Client: The site on Arabidopsis thaliana D-aminoacyl-tRNA deacylase (GEK1) is mostly loops, mixing histidines, both kinds of charge and a few nonpolar side chains. How can a nanobody make up for the water it displaces from so polar a surface?

The target is: MVTLIVATTADPASINPAAALLAMPGWTAGPILPPDIKSFSNKQTRVIQHDRSIVKEDDLDLRWEEATGEVVDEVIFLSRHTAVSNRPALTVHPIGVLHLKDGESPPQGGKPGWAALPSTRIGPWFRLLKKMAEAHGLVPEFEITLEATHHGPITNKPTMFLEIGSTEEYWKRQDAAQVMALLMWEGLGLGGSEEVGKWKSETGKRKVLLGIGGGHYAPRHMDIALKDDIWVGHLLSGYSLPMEDPTQTKTTPGENYIGGNWRQSIKAAFEATKASFPGGEILAHLDHKSFKGWQKKAITEFLAEESINVGKPNDFT

The starting nanobody is: EVQLVESGGGLVQPGGSLRLSCAASGFTFSHEEMSWVRQAPGKGLEWVAVIYTGGKDTDYVDSVKGRFTISRDNAKKSLYLQMNSLRAEDTAVYYCARMTESWSHGYYGMDVRGQGTLVTVSS

Here is the predicted structure of the unmutated complex.
Amino acid sequence: MVTLIVATTADPASINPAAALLAMPGWTAGPILPPDIKSFSNKQTRVIQHDRSIVKEDDLDLRWEEATGEVVDEVIFLSRHTAVSNRPALTVHPIGVLHLKDGESPPQGGKPGWAALPSTRIGPWFRLLKKMAEAHGLVPEFEITLEATHHGPITNKPTMFLEIGSTEEYWKRQDAAQVMALLMWEGLGLGGSEEVGKWKSETGKRKVLLGIGGGHYAPRHMDIALKDDIWVGHLLSGYSLPMEDPTQTKTTPGENYIGGNWRQSIKAAFEATKASFPGGEILAHLDHKSFKGWQKKAITEFLAEESINVGKPNDFT
Amino acid sequence: EVQLVESGGGLVQPGGSLRLSCAASGFTFSHEEMSWVRQAPGKGLEWVAVIYTGGKDTDYVDSVKGRFTISRDNAKKSLYLQMNSLRAEDTAVYYCARMTESWSHGYYGMDVRGQGTLVTVSS
């Protein structure tokens, strides 16, 4: 079973961290993945380098298995991050396309209403990245943050993105690329140390964060993710929770139906999180500032209906 | 200041062609993935096409595949949409947008700034 790291030559924030990782000891050339994708091997880790958009190359895990016979355990994508603010950032996030309805086209890959299996490493590697970035002098210049669940490509195994943002000046930063490479080196145990963020089917109920609401950088959920021993599943921003205001769309007295895709978004994210963390204690944390009273009531009632436990920050211990 | 200025719209008969242009300033154009979006009368924004950095990869909404072509000229900081075989349902205000991973102007993933350019397809 192998970890598949995906980079693209079309993106300096992708290829530079991959090159920095490949410059470390123990890499050998691997097979060519059709149609013409180079690969490299080190222990249980495989790096592939394609030349397309990182969000448009679907099913690379299944394609690796078909071409090599090796079962992929997880997928890690290396990518640039973009933001309207243009502020520099180093980020970690799960993927999915929960804001689109069936029949809508996802310009950033994936498929409507889908949440990938989240990598179990998201929480632990976010904390490790923050520590490494601080130790290497990248803080406070770079913001070290989680991102809410978004975009593709389509994957079938636990997945996360590691990103450098938010402009070309920062995408090309070699010190940031080196820190991302060190994160992967230590996190995967390639230097001989114990790997970080692997979920084990051992006894013990570990807390797993399912974030509900908030902005793209998930600030209220990130406070929880910084606590020791907290695992992170999906993080649903407000844009992944479309809710139709019943006072604006209905005049029928007593009608409490709330339309929009918010139920399906929560359910998809919960089921994917549950699948990645067998035996884990999943706690949904609501960013209360993100919701009006009618929204919070509806979400809370739906969570209860689905037997999804709610957690306040102090419940994450 | 980020600016996006659309032009090239007009009145055209069904089956006709138009070429839209977008002039960009206030950011490094060559570093951004760019899209066309449109808004039909009384409707929300609909994504139409995207072109990625380097210009090799493109994607389109199904309803325009084979009829529309997105392109860019990084030296001129310009984005284009060649629209062929136009239909009445293509009638809309067309905007260019830079692609982001953030929420902008009430729309996820697309930073719309300009006034748009009106395309009317009518007999």
């Amino acid at each position: 079973m192998v970890t598949l790291i995906v980079a693209t030559t079309a993106d300096p924030a992708s290829i530079n961290p991959a090159a920095a990782l490949l410059a470390m000891p123990g890499w050998t050339a691997g097979p060519i993945l059709p149609p013409d994708i180079k690969s490299f091997s080190n222990k249980q880790t495989r790096v592939i380098q394609h030349d397309r958009s990182i969000v448009k190359e679907d099913d690379l895990d299944l394609r690796w298995e078909e071409a090599t016979g090796e079962v992929v355990d997880e997928v890690i994508f290396l990518s640039r991050h973009t933001a309207v603010s243009n502020r520099p950032a180093l980020t970690v996030h799960p993927i999915g396309v929960l804001h689109l309805k069936d029949g809508e086209s996802p310009p950033q890959g994936g498929k409507p209403g889908w949440a990938a299996l989240p990598s179990t490493r998201i929480g632990p590697w976010f904390r490790l990245l923050k520590k490494m970035a601080e130790a290497h002098g990248l803080v406070p210049e770079f913001e070290i943050t989680l991102e809410a669940t978004h975009h593709g490509p389509i994957t079938n195994k636990p997945t996360m993105f590691l990103e450098i943002g938010s402009t070309e000046e920062y995408w090309k930063r070699q010190d940031a690329a080196q820190v991302m490479a060190l994160l992967m080196w230590e996190g995967l145990g390639l230097g001989g140390s114990e790997e970080v963020g692997k979920w084990k089917s051992e006894t013990g109920k570990r807390k797993v964060l399912l974030g509900i609401g908030g902005g793209h950088y998930a600030p209220r959920h990130m406070d929880i993710a910084l606590k020791d021993d907290i695992w992170v599943g999906h993080l649903l921003s407000g844009y992944s929770l479309p809710m139709e205001d019943p006072t604006q769309t209905k005049t029928t007295p007593g009608e409490n139906y709330i339309g929009g895709n918010w139920r399906q978004s929560i359910k998809a994210a919960f089921e994917a999180t549950k699948a990645s963390f067998p035996g884990g204690e999943i706690l949904a944390h609501l960013d209360h500032k993100s919701f009006k009273g009618w929204q919070k009531k509806a979400i809370t009632e739906f969570l209860a209906e689905e037997s999804i436990n709610v957690g306040k920050p102090n419940d994450f211990t | 200041e980020v600016q996006l200025v659309e032009s090239g719209g007009g009145l055209v008969q069904p089956g006709g062609s138009l070429r839209l242009s977008c002039a960009a300033s206030g950011f490094t154009f060559s570093h951004e993935e760019m899209s066309w979006v449109r808004q039909a009368p009384g409707k929300g924004l609909e994504w139409v096409a995207v072109i990625y950095t380097g210009g090799k990869d493109t994607d389109y909404v199904d309803s325009v595949k084979g009829r529309f072509t997105i392109s860019r000229d990084n030296a001129k900081k310009s984005l284009y949409l060649q629209m062929n075989s136009l239909r009445a349902e293509d009638t809309a205000v067309y905007y260019c947008a830079r692609m982001t991973e953030s929420w902008s102007h009430g729309y996820y993933g697309m930073d719309v700034r300009g006034q748009g350019t009106l395309v009317t397809v009518s007999s």

Consultant: We can compare replacements against the current lead, initially that nanobody. All structures and binding outcomes here are computed, not measured. Numbering runs sequentially along each chain, without an antibody scheme.

Client: Binder S102, in CDR3, hydrogen-bonds to the backbone of target V84. Does S102E lose or gain affinity?

Consultant: Neither, as predicted, so the current lead stays. Glutamate keeps that bond, adds one to target Y217 and touches target A83 and H216. Neighbouring binder E101 loses contacts, perhaps cancelling the benefit.

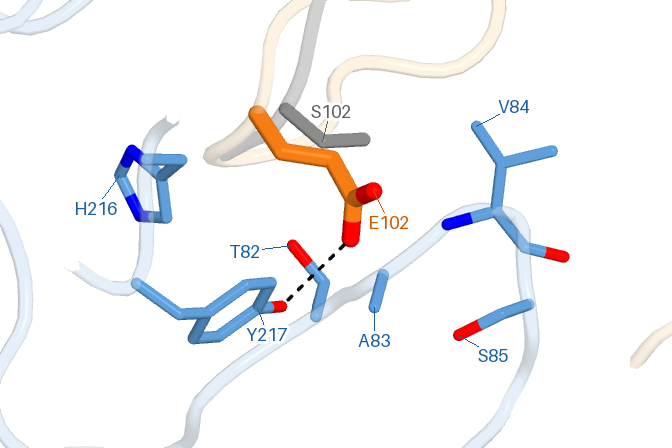
S102E near target A83, V84, H216 and Y217, with the old side chain gray, the new orange and the target blue. Throughout, dashed lines are the polar contacts of just the one model drawn; the text counts only contacts that most of the models share.

Client: Say we put S102F at that same spot by target V84. Gain, loss or no real change?

Consultant: A predicted loss. No reliable pose emerges, so contacts cannot explain it, though the ring may be too bulky here.

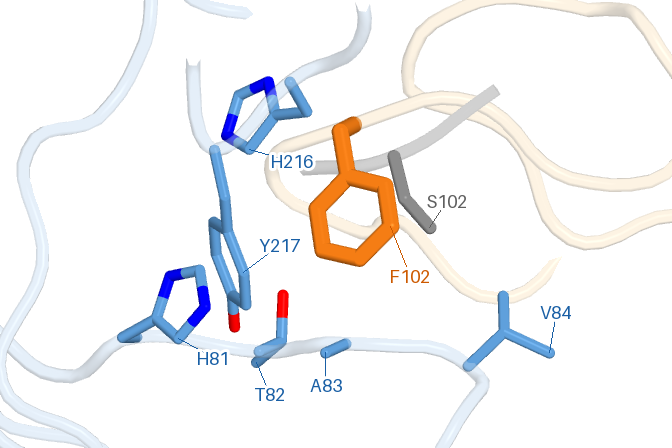
S102F beside target A83, V84, H216 and Y217.

Client: Does replacing that serine with aspartate, S102D, make the binder stickier?

Consultant: Yes, far stickier by prediction, and this becomes the current lead. D102 rests against target A83, H216 and Y217, hydrogen-bonds to Y217 and pairs backbones with target T82. Since glutamate made little difference, the shorter acid probably fits better.

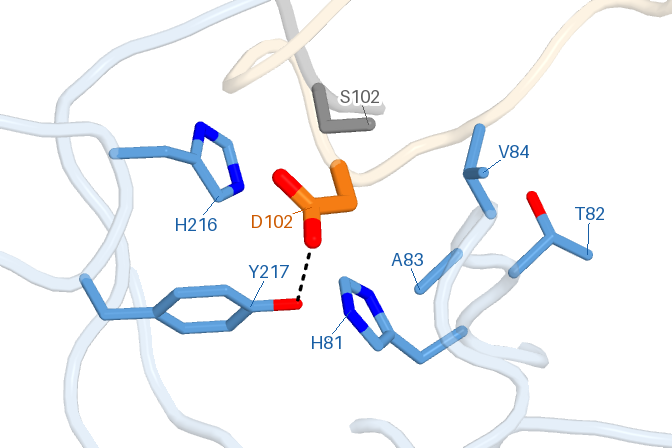
S102D among target T82, A83, H216 and Y217.

Client: In CDR2, binder Y52 touches target S53 and K56 and bonds to the target's P107 backbone. Is affinity lost or gained with Y52N?

Consultant: Neither, in the model, and Y52 stays. Asparagine makes no lasting contact, but new hydrogen bonds from binder D57 and E101 may compensate.

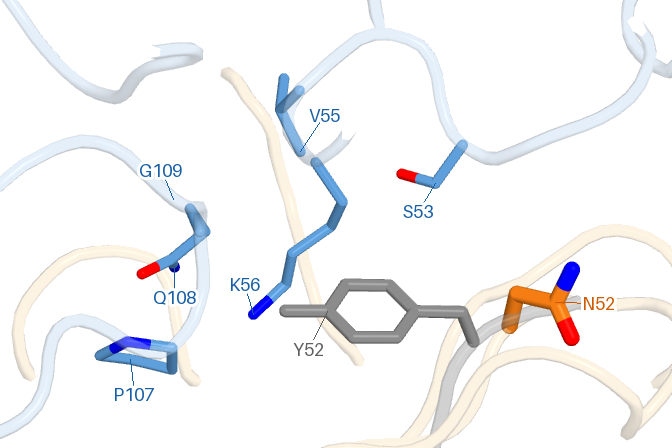
Y52N near target S53, K56 and P107.

Client: Binder S104, in CDR3, only grazes target H216 and Y217. Suppose we make S104N: gain, loss or little change?

Consultant: A computed loss. Asparagine lies against target H216 and bonds to its backbone, but binder D102 loses its bond to target Y217, which may outweigh that.

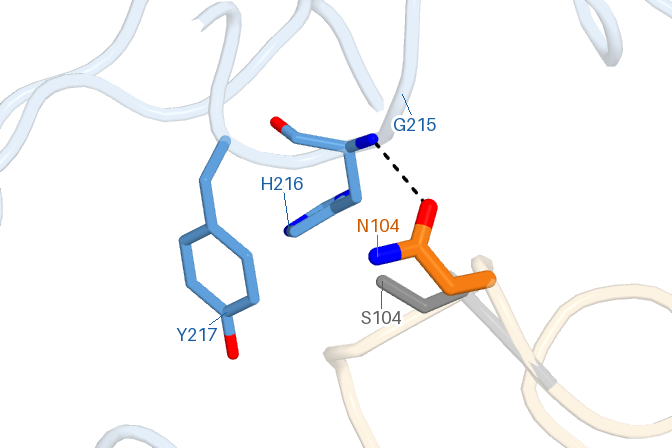
S104N beside target G215, H216 and Y217.

Client: Binder D57, in CDR2, forms a salt bridge with target R52. Is D57Y stickier?

Consultant: No, it is predicted to be far less sticky, with no dependable placement. Tyrosine cannot supply the negative charge that pairs with arginine, a likely cause.

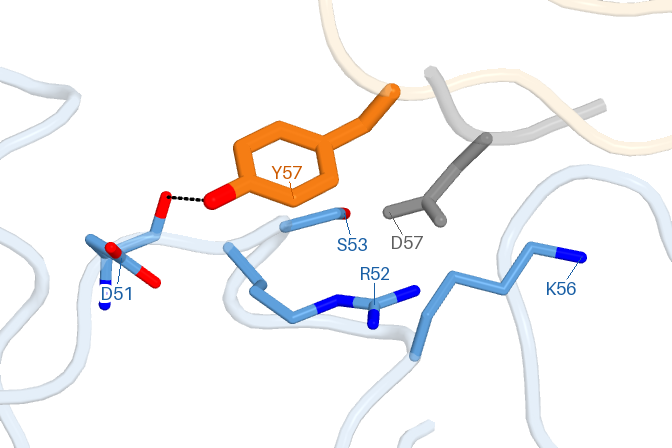
D57Y near target R52, S53 and K56.

Client: Back at binder S104, which brushes target H216 and Y217, does S104D lose or gain affinity?

Consultant: It gains predicted affinity and joins S102D in the current lead. Aspartate contacts target G215 and H216 and bonds to the H216 backbone. Similarly sized asparagine also bonded there yet fared worse, so the charge probably matters, although no salt bridge appears.

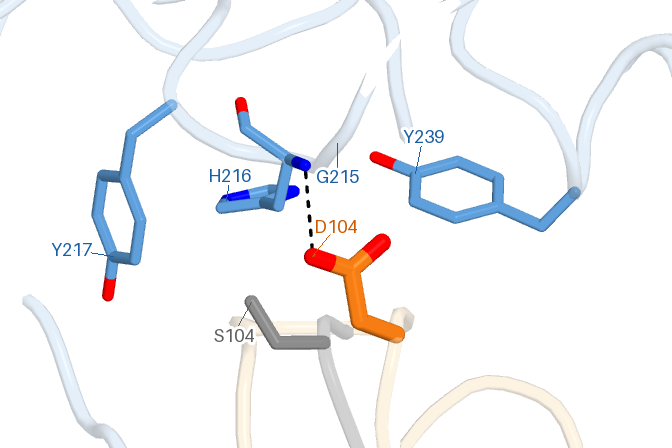
S104D beside target G215, H216 and Y217.

Client: Binder D102 now touches target A83, V84, H216 and Y217; binder W103 meets target H99, Q108, H150, H151 and Y239; binder D104 holds target H216. Say we combine D102V, W103V and D104M. Gain, loss or neither?

Consultant: A large predicted loss, without a trustworthy pose. Removing both acids and a broad ring plausibly costs hydrogen bonds and packing, but no single replacement can be blamed.

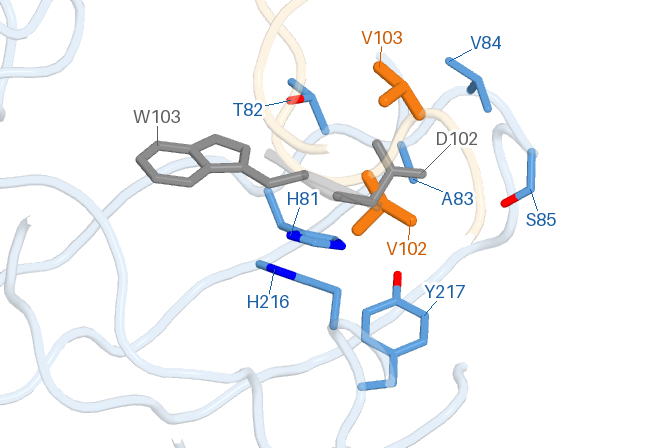
D102V and W103V near target A83, V84, H216 and Y217.

Client: Binder E32, in CDR1, has no stable contact, while binder D104 sits against target G215 and H216. Do E32R and D104Y together make it stickier?

Consultant: No, far less sticky in the model. The pose is uncertain, and this design alone cannot separate the charge reversal from the added ring.

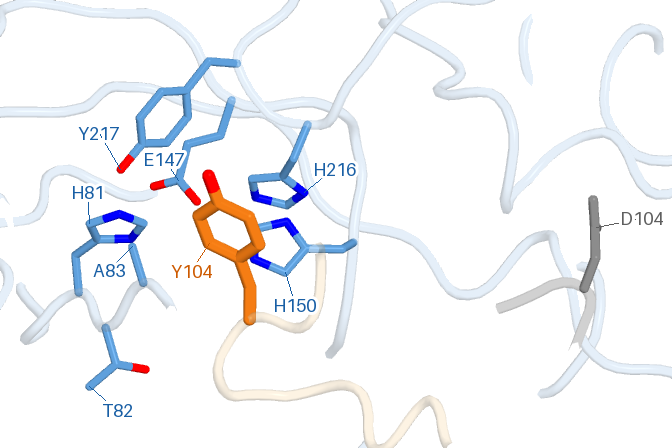
D104Y, with the old binder laid onto the new pose, near target H81, E147, H150 and H216.

Client: Then does D104Y alone, replacing the acid at target G215 and H216, lose or gain affinity?

Consultant: It loses heavily in the prediction. Tyrosine touches target V84 instead, and contacts shift across the interface. The small acid's niche apparently doesn't accommodate this ring.

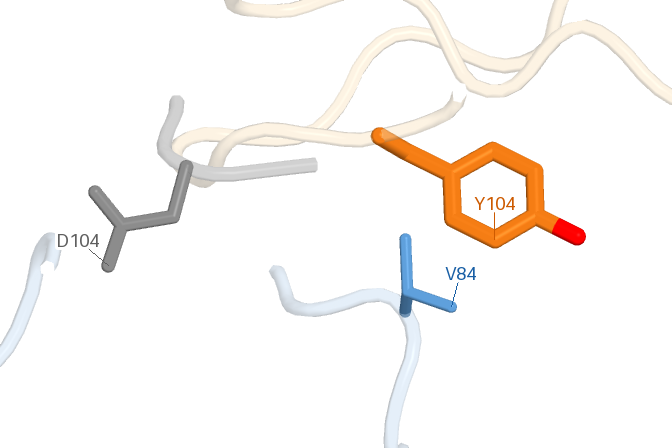
D104Y near target V84, with the old binder laid onto the new pose.

Client: Binder H31 contacts target R80, E168 and W171, binder E32 lacks a steady partner, and binder D57 meets target R52, S53 and K56. What happens to binding with H31N, E32Y and D57E?

Consultant: A large predicted gain, and all three enter the current lead. N31 keeps the same partners, Y32 leans on target T82, and E57 retains the salt bridge while adding a hydrogen bond to target S53. Extra packing and a longer reach may both help, but their shares are unknown.

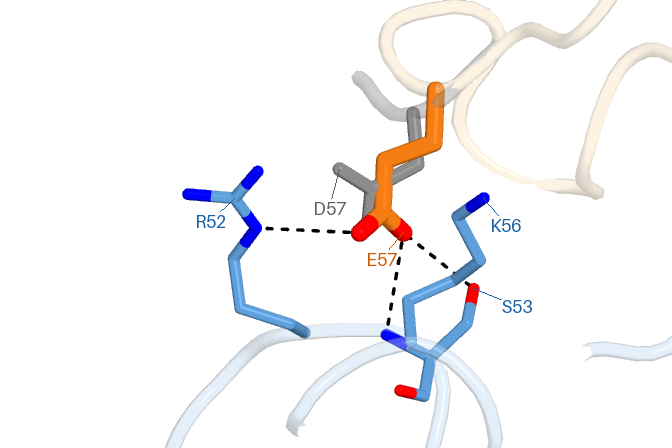
D57E beside target R52, S53 and K56.

Client: In CDR3, binder M99 touches target Q108, binder E101 bonds to target H81, T82 and H216, and binder W103 lies against target H150, Y239 and their neighbours. Is a design with M99T, E101W and W103Y stickier?

Consultant: No, it is computed to be far less sticky, and no convincing pose results. E101 sits near the target acids E147 and E163, but any relief of repulsion seems outweighed, perhaps by tryptophan's bulk or lost packing.

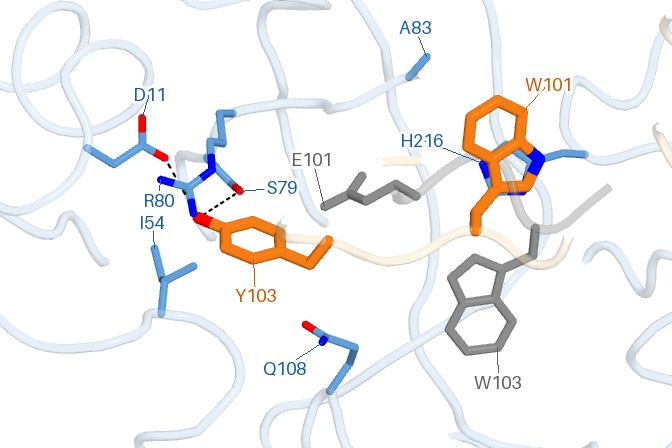
E101W and W103Y near target R80, A83, Q108 and H216.

Client: Binder T100, in CDR3, rests on target T82 and A83. Does T100H raise or lower affinity?

Consultant: Neither, by prediction, so T100 stays. Histidine touches target T82 and V84, apparently trading one contact for a comparable one.

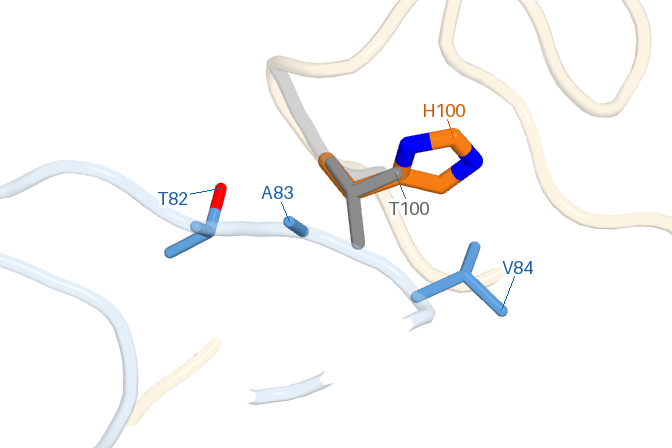
T100H beside target T82, A83 and V84.

Client: Along CDR3, binder D104 contacts target G215 and H216, binder H105 target V84, and binder Y108 target H99, Q108 and Y239. Say we introduce D104V, H105I and Y108M. Gain, loss or no real change?

Consultant: A large modelled loss. V104 moves to target V84, I105 has no steady partner, and M108 touches target H99, L100 and P107. Losing the hydrogen bonds to target H216 and Q108 may contribute, though the replacements aren't separated.

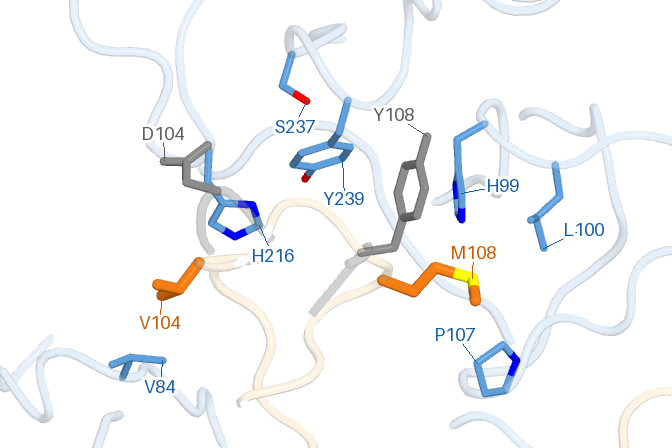
Y108M and D104V near target V84, H99, L100 and P107.

Client: Which design comes out best overall?

Consultant: The one carrying H31N, E32Y, D57E, S102D and S104D. It is predicted to bind far better than the start, with a confidently modelled interface.

Its sequence is: EVQLVESGGGLVQPGGSLRLSCAASGFTFSNYEMSWVRQAPGKGLEWVAVIYTGGKETDYVDSVKGRFTISRDNAKKSLYLQMNSLRAEDTAVYYCARMTEDWDHGYYGMDVRGQGTLVTVSS

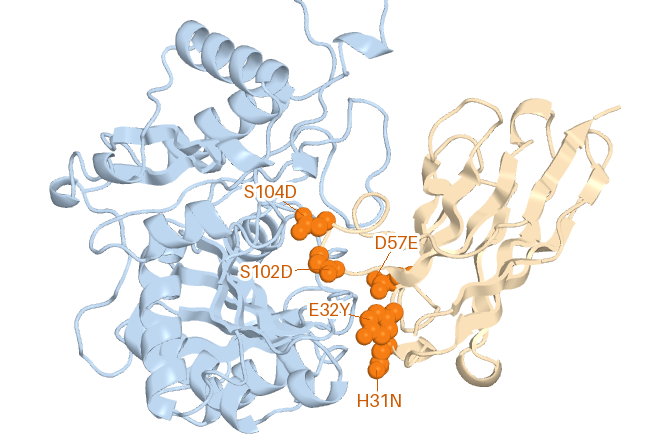
The final complex, target pale blue and binder pale orange, with side chains that differ from the start as orange spheres.

Client: So what does this target want from a binder?

Consultant: The predictions favor short acids at binder positions 102 and 104, against the target loop from G215 to Y217, each supported by a single replacement. They also favor an acid at binder 57 facing target R52, alongside salt bridges from binder E33 and D59 to target R80 and K56.

The binder's polar N31 and E101 and aromatic Y32, W103 and Y108 also carry the modelled interface, though they vary only in combinations. Its positions 52 and 100 tolerate asparagine and histidine, respectively, without benefit. The predictions disfavor phenylalanine at 102, tyrosine at 57 or 104, asparagine at 104, and wholesale swaps of CDR3's polar side chains for greasy ones.